The target is methionyl-tRNA formyltransferase from a bacterium of the Terrabacteria group, an enzyme that formylates the methionine on initiator tRNA. The site is made mostly of loops, with many lysines and arginines among scattered nonpolar side chains. The binder is a 67-residue minibinder with four helices.

Target sequence: MENVKILFMGTASFSSCVLEKLLETNYNVIAVVTQPDRLVGRKKILTMPEVKEVALNHDIPVYQPQKIKKDYQDLLDLKPDLVITAAYGQMIPEAILNLPKLGCINVHASLLPKYRGGAPVHYAIINGEEVTGVTIMYMVKKMDAGNIISQEEVKIAPDETTGELYDRLSNVGAKLLIETLPSIISKTNDSIEQDENLVTYAPVISHEQEKIDFNQSAKQVYNHVRGLNPWPGAYTVYQDKVVKIWAGSIHNCQNATKHHGHQENGTIVKIFKDAIGVKTGDGIYLITELQIAGKKRMLVKDYLNGNNIFKVDTKFD

Starting binder: MEEEEEKGYDKMLDYLDKLLKYIIENGADSEELEELIEYLENNPFYFLYFDTFEDFLEYLKERSYLS

All structures and binding effects here are computed, not measured in a lab. Each trial edits the binder and is compared with the baseline, the best design up to that point.

Could you tell me whether E2→K, at the start of helix 1, makes this a weaker binder?

Prediction: Yes, a much weaker one. The binder's E2 forms salt bridges with target K69 and K141, whereas the lysine variant cannot be placed reliably on the target. Putting a positive charge beside two lysines probably turns attraction into repulsion. E2 stays.

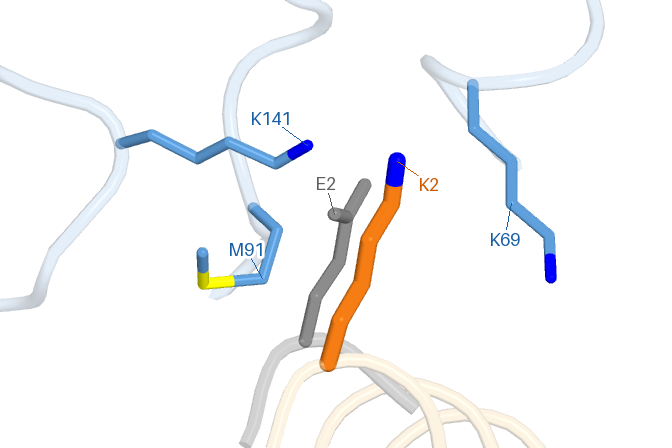
E2→K, with the old side chain in gray, the new one in orange, and target K69, M91 and K141 in blue. Here and below, any dashes link polar atoms that lie close in one sampled model; the discussion ignores those that don't recur across predictions.

Is Y46→F, in helix 3, a gain, a loss or neutral for binding?

Prediction: A gain. The tyrosine lies along target V204, I205, S206 and H207 and hydrogen-bonds to E210. Phenylalanine gives up that bond and the I205 contact but keeps the rest. The ring seems to be the useful part, and the hydroxyl may not repay the cost of shedding its water. F46 enters the baseline.

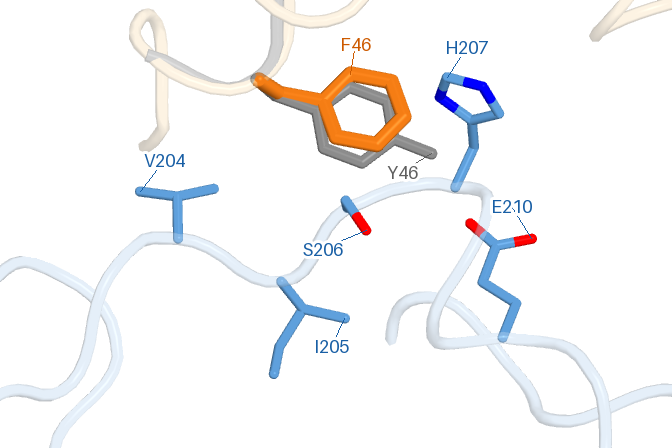
Y46→F beside target V204 through H207 and E210.

Does E2→D, in helix 1, weaken binding?

Prediction: Yes, it does. In this baseline the glutamate rests against target K141, which aspartate only grazes. The charge is unchanged but the side chain is one carbon shorter, suggesting that reach matters here as well as charge. The edit is dropped.

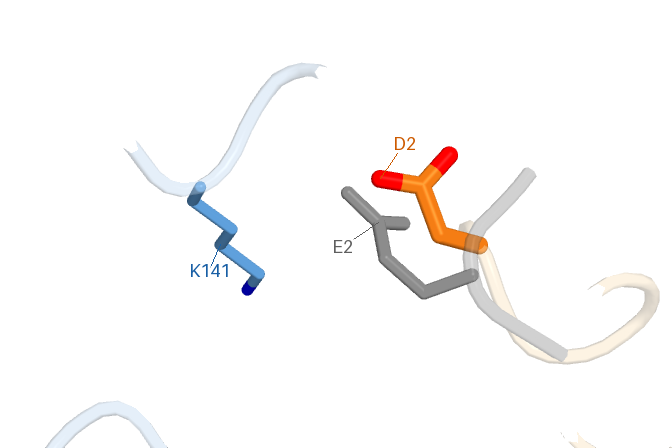
E2→D beside target K141.

Would S64→Y, in the binder's C-terminal tail, make for a weaker binder?

Prediction: Yes, far weaker. The serine sits just within reach of target A293 and G294. With tyrosine, no dependable bound arrangement emerges, so there are no new contacts to inspect. A large ring may simply not fit so near the target's backbone. S64 stays.

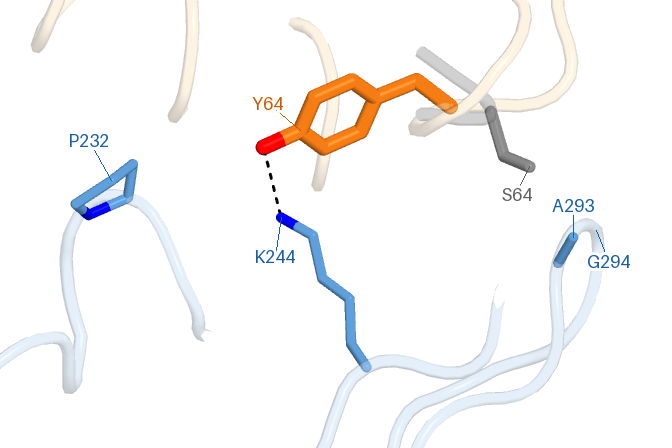
S64→Y near target P232, K244, A293 and G294.

How should we label F45→E, in helix 3: gain, loss or neutral?

Prediction: Gain. Phenylalanine touches target M143 and V204, while glutamate keeps only V204. Elsewhere, binder E6 picks up a salt bridge to target K69. The local contacts alone do not explain the improvement, though the new bridge or the extra negative charge near a basic site could contribute. E45 is carried forward.

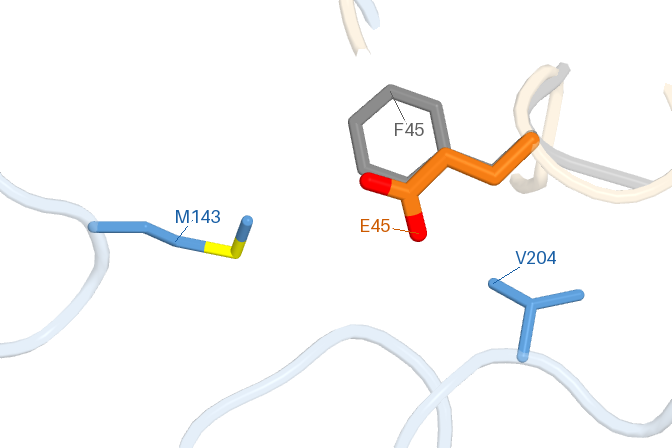
F45→E beside target M143 and V204.

Does F46→K, also in helix 3, weaken binding?

Prediction: Yes, it weakens it. The baseline's ring leans on target S206 and H207. Lysine contacts target V204 and H207, hydrogen-bonds to the I205 backbone and forms a salt bridge with E210. However, binder R63 loses its hydrogen bonds to target Y235 and the H207 backbone. The new polar contacts apparently cannot make up for those bonds and the ring, so F46 stays.

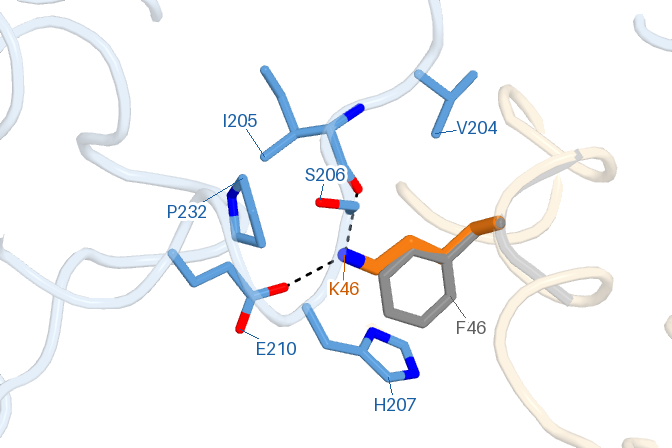
F46→K among target V204 through H207, E210 and P232.

Might G27→E, in the loop after helix 1, leave the binder weaker?

Prediction: Not weaker, just about equivalent. Glycine hardly reaches target R42, and glutamate settles against it without forming a salt bridge. Bringing opposite charges together evidently does not guarantee a benefit. The baseline keeps G27.

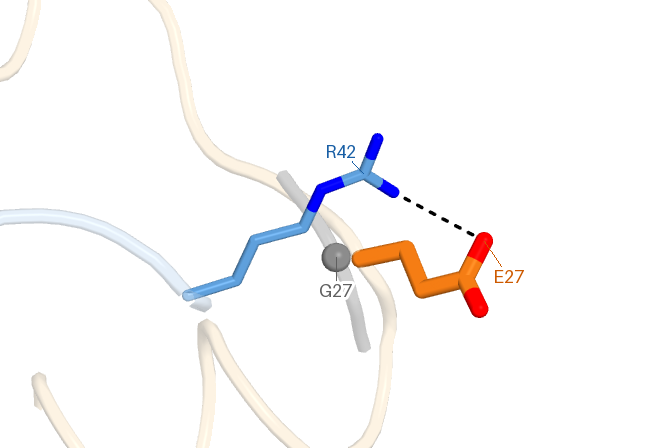
G27→E beside target R42.

Gain, loss or neutral: which describes F46→Q, in helix 3?

Prediction: A large loss. Where phenylalanine meets target S206 and H207, the glutamine variant has no trustworthy fit to the target at all. Taken with tyrosine and lysine, this suggests that the position prefers a flat, wholly nonpolar side chain to one offering polar bonds. F46 remains.

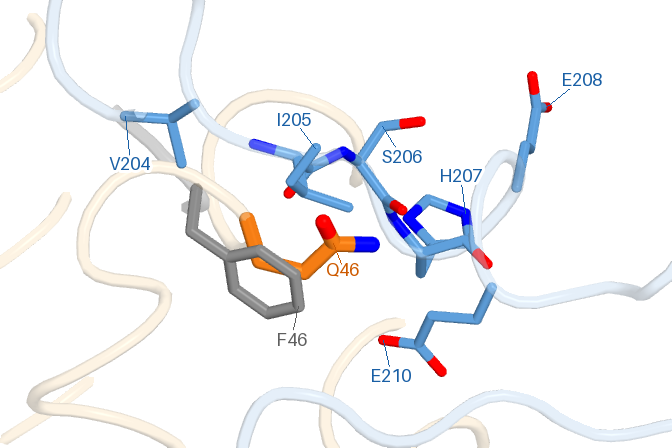
F46→Q overlaid on the baseline's pose, near target V204 through E208 and E210.

Does N42→V, in helix 2, weaken binding?

Prediction: No, it strengthens it. Asparagine touches only target A12, while valine nestles among T11, A12, A87 and G89. A compact nonpolar side chain plausibly suits this patch of small residues.

Binder E41 also gains a contact with target T11 and a backbone hydrogen bond to Q35, and binder I23 reaches target G41, although binder R63 loses its hydrogen bond to target Y235. V42 joins the baseline.

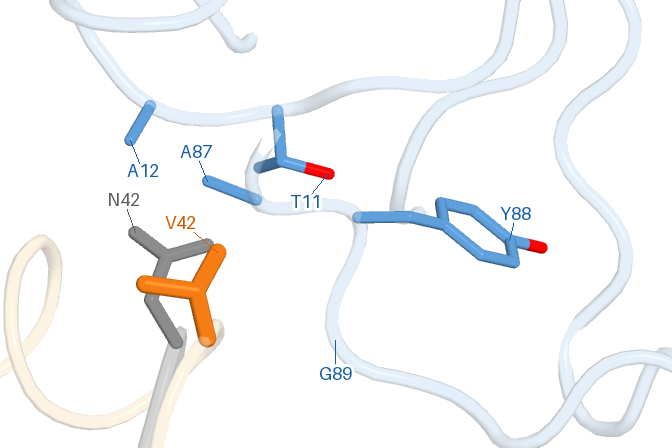
N42→V among target T11, A12, A87, Y88 and G89.

Can you say whether A28→Y, in the loop after helix 1, gives a weaker binder?

Prediction: No, a roughly equal one. Alanine has no consistent contact with the target, and the much larger tyrosine merely brushes target G41. The position seems too peripheral for added bulk to matter. A28 stays.

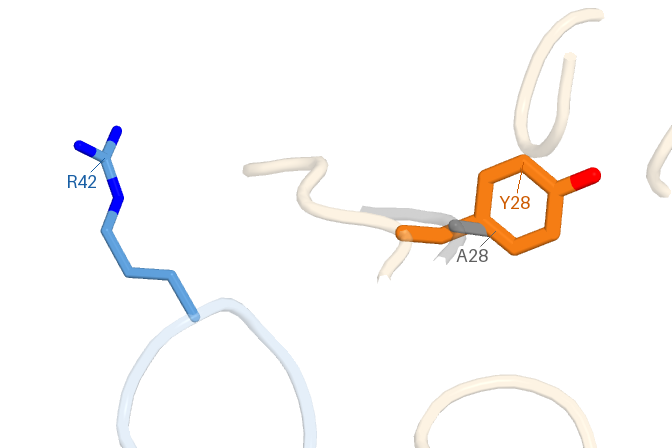
A28→Y near target R42.

Do Y39→E in helix 2 and Y49→E in helix 3 together count as a gain, a loss or neutral?

Prediction: A large loss. Binder Y39 lies against target H122 and W231, and its replacement keeps only W231. Binder Y49 touches target S206 and hydrogen-bonds to the V204 backbone; glutamate there touches S206 and H207 but lacks the bond.

A salt bridge gained between binder E2 and target K69 does not rescue the pair. Lost aromatic surface and the missing bond are likely causes, but the blame cannot be divided between the edits. Both tyrosines stay.

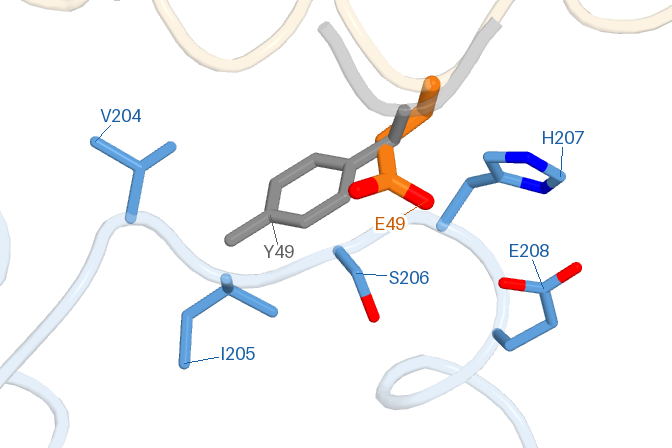
Y49→E beside target V204 through E208.

Do E5→F and L20→A, both in helix 1, weaken binding?

Prediction: No, together they strengthen it. Binder E5 touches only target M91, whereas phenylalanine spreads across G89, Q90, M91 and M143. Nearby, binder M1 gains contacts with target M143 and Y201, and binder E2 with target K142.

Alanine at position 20 still meets target L39, as leucine does, but binder I23 and D29 lose touch with target G41, and binder I24 with target K44. Aromatic rings pair well with methionines, which makes F5 a plausible source of the gain, though neither edit is tested alone. Both enter the baseline.

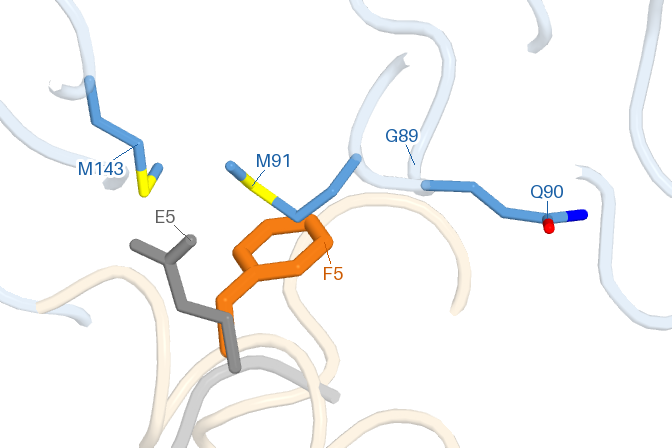
E5→F among target G89, Q90, M91 and M143.

Would you expect Y59→N, in helix 4, to make the binder weaker?

Prediction: Yes, much weaker. Tyrosine rests on target H207 and E210 and hydrogen-bonds to the latter. Asparagine keeps only H207, probably because it is too short to span both.

Farther away, binder E31 and E38 lose their salt bridges to target R42 and R38, respectively, and binder E45 leaves target V204. New contacts from binder D29, V42 and R63 do not appear to compensate. Y59 stays.

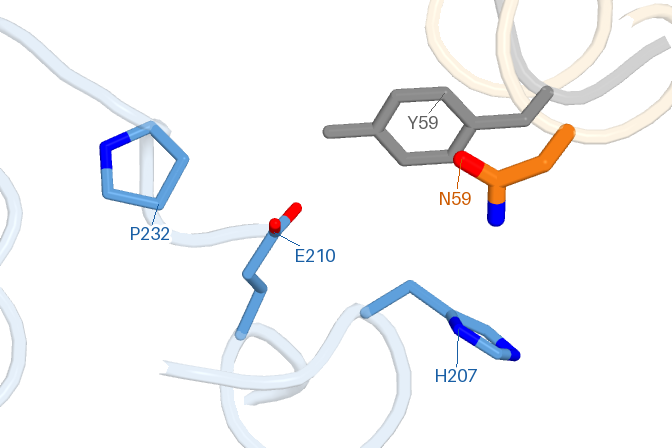
Y59→N near target H207, E210 and P232.

Which label fits E38→Y, in helix 2: gain, loss or neutral?

Prediction: Neutral. The position trades a salt bridge with target R38 for contact with target V40. Its surroundings adjust too: binder L16 reaches target R38, binder E34 meets target V40, and binder E41 shifts its packing from target R38 to Q35. These exchanges seem to cancel, and the baseline keeps E38.

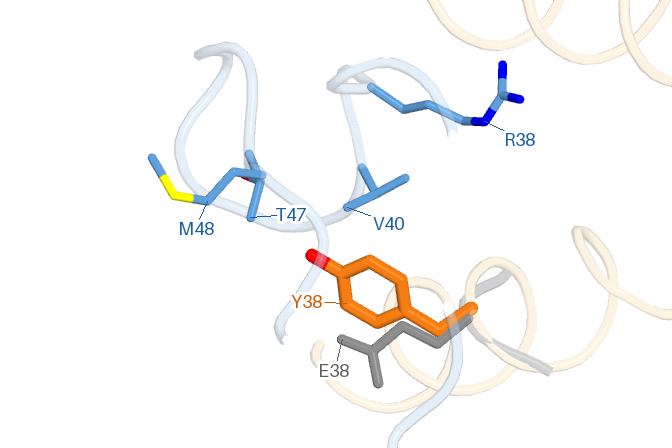
E38→Y near target R38, V40, T47 and M48.

Does D29→N, in the loop before helix 2, weaken binding?

Prediction: No, binding looks essentially unaffected. Aspartate skims the target loop from G41 to K44. Asparagine engages G41 and R42 more closely and hydrogen-bonds to the G41 backbone, but binder E38 loses its salt bridge to target R38, perhaps offsetting the new bond. D29 stays.

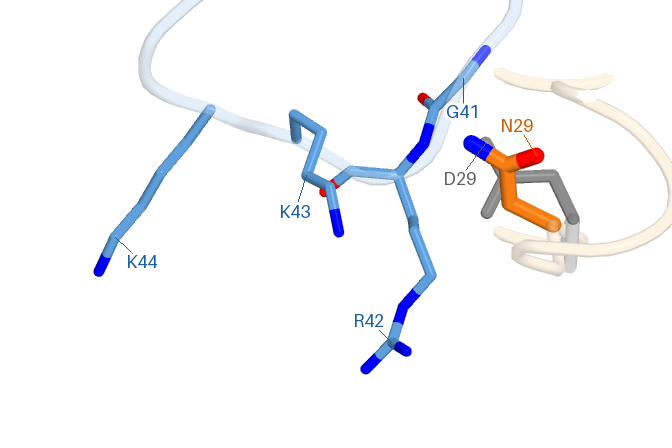
D29→N beside target G41, R42, K43 and K44.

Could F5→H, in helix 1, make this a weaker binder?

Prediction: Not weaker, just comparable. Histidine preserves phenylalanine's contacts with target Q90, M91 and M143, and turns the G89 contact into a hydrogen bond to its backbone. Binder D29 gains target G41, while binder E31 loses its bridge to target R42 and binder F46 leaves target V204. Either ring seems to serve here, and the baseline keeps F5.

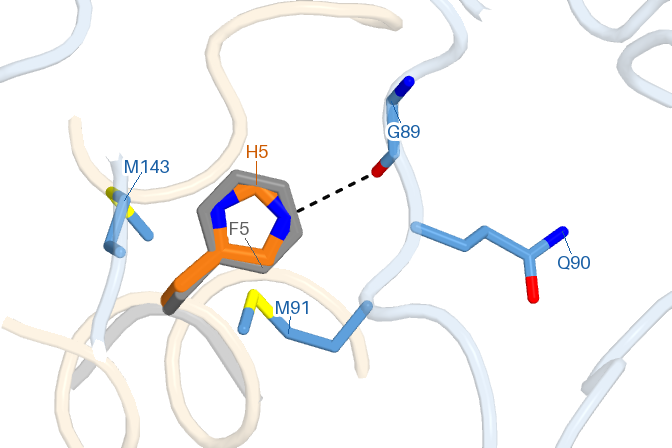
F5→H among target G89, Q90, M91 and M143.

Should E34→N, in helix 2, be called a gain, a loss or neutral?

Prediction: Neutral. Glutamate touches target G41 and forms a salt bridge with R42, while asparagine makes only faint contact with target V40. Binder E31 also loses its bridge to that arginine. Such bridges may be worth little where water competes for the charges. The edit is not kept.

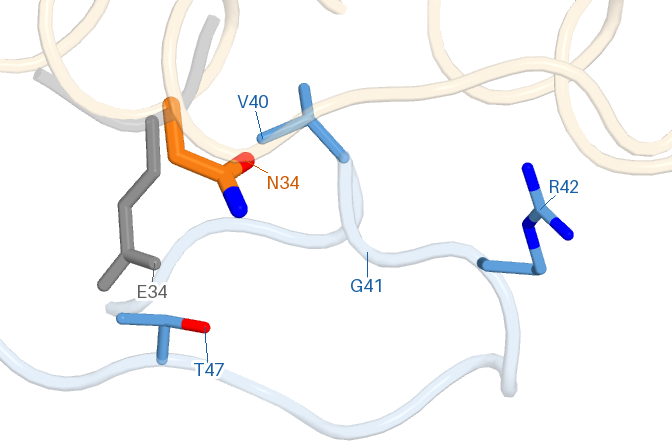
E34→N near target V40, G41, R42 and T47.

The best design overall carries E5→F, L20→A, N42→V, F45→E and Y46→F. It is predicted to bind far better than the start, and its interface is modelled with confidence.

Final binder: MEEEFEKGYDKMLDYLDKLAKYIIENGADSEELEELIEYLEVNPEFFLYFDTFEDFLEYLKERSYLS

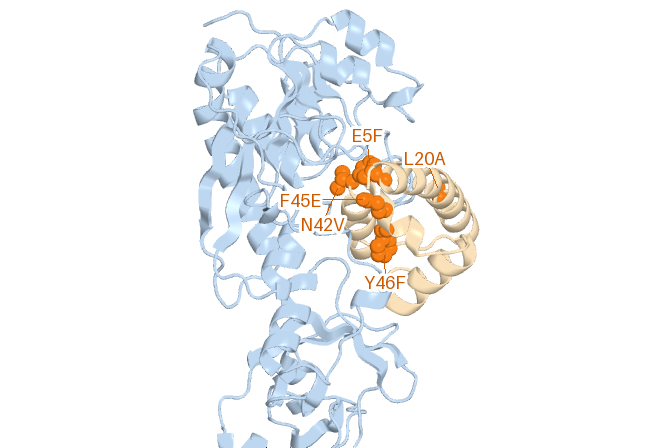
The final complex, with the target in pale blue, the binder in pale orange, and side chains that differ from the start as orange spheres.

For this target, the predictions favor well-fitted rings and nonpolar side chains at a few binder positions. Along target V204 to E210, they prefer phenylalanine at 46 and tyrosine at 59, and they support keeping the tyrosines at 39 and 49, at least as a pair. Valine at 42 suits the small residues around target A12 and A87. At 5, beside target M91 and M143, phenylalanine and histidine do about equally well, both with alanine at 20.

Charge is favored selectively. Binder position 2 does best with the length and negative charge of glutamate, and 45 prefers glutamate to phenylalanine. The edits at 27, 28, 29, 34 and 38, facing the target's basic R38 to K44 loop, make little predicted difference. The choices to avoid are lysine or aspartate at 2, flexible polar side chains at 46, a short amide at 59, glutamates at both 39 and 49, and a bulky ring in place of the small serine at 64.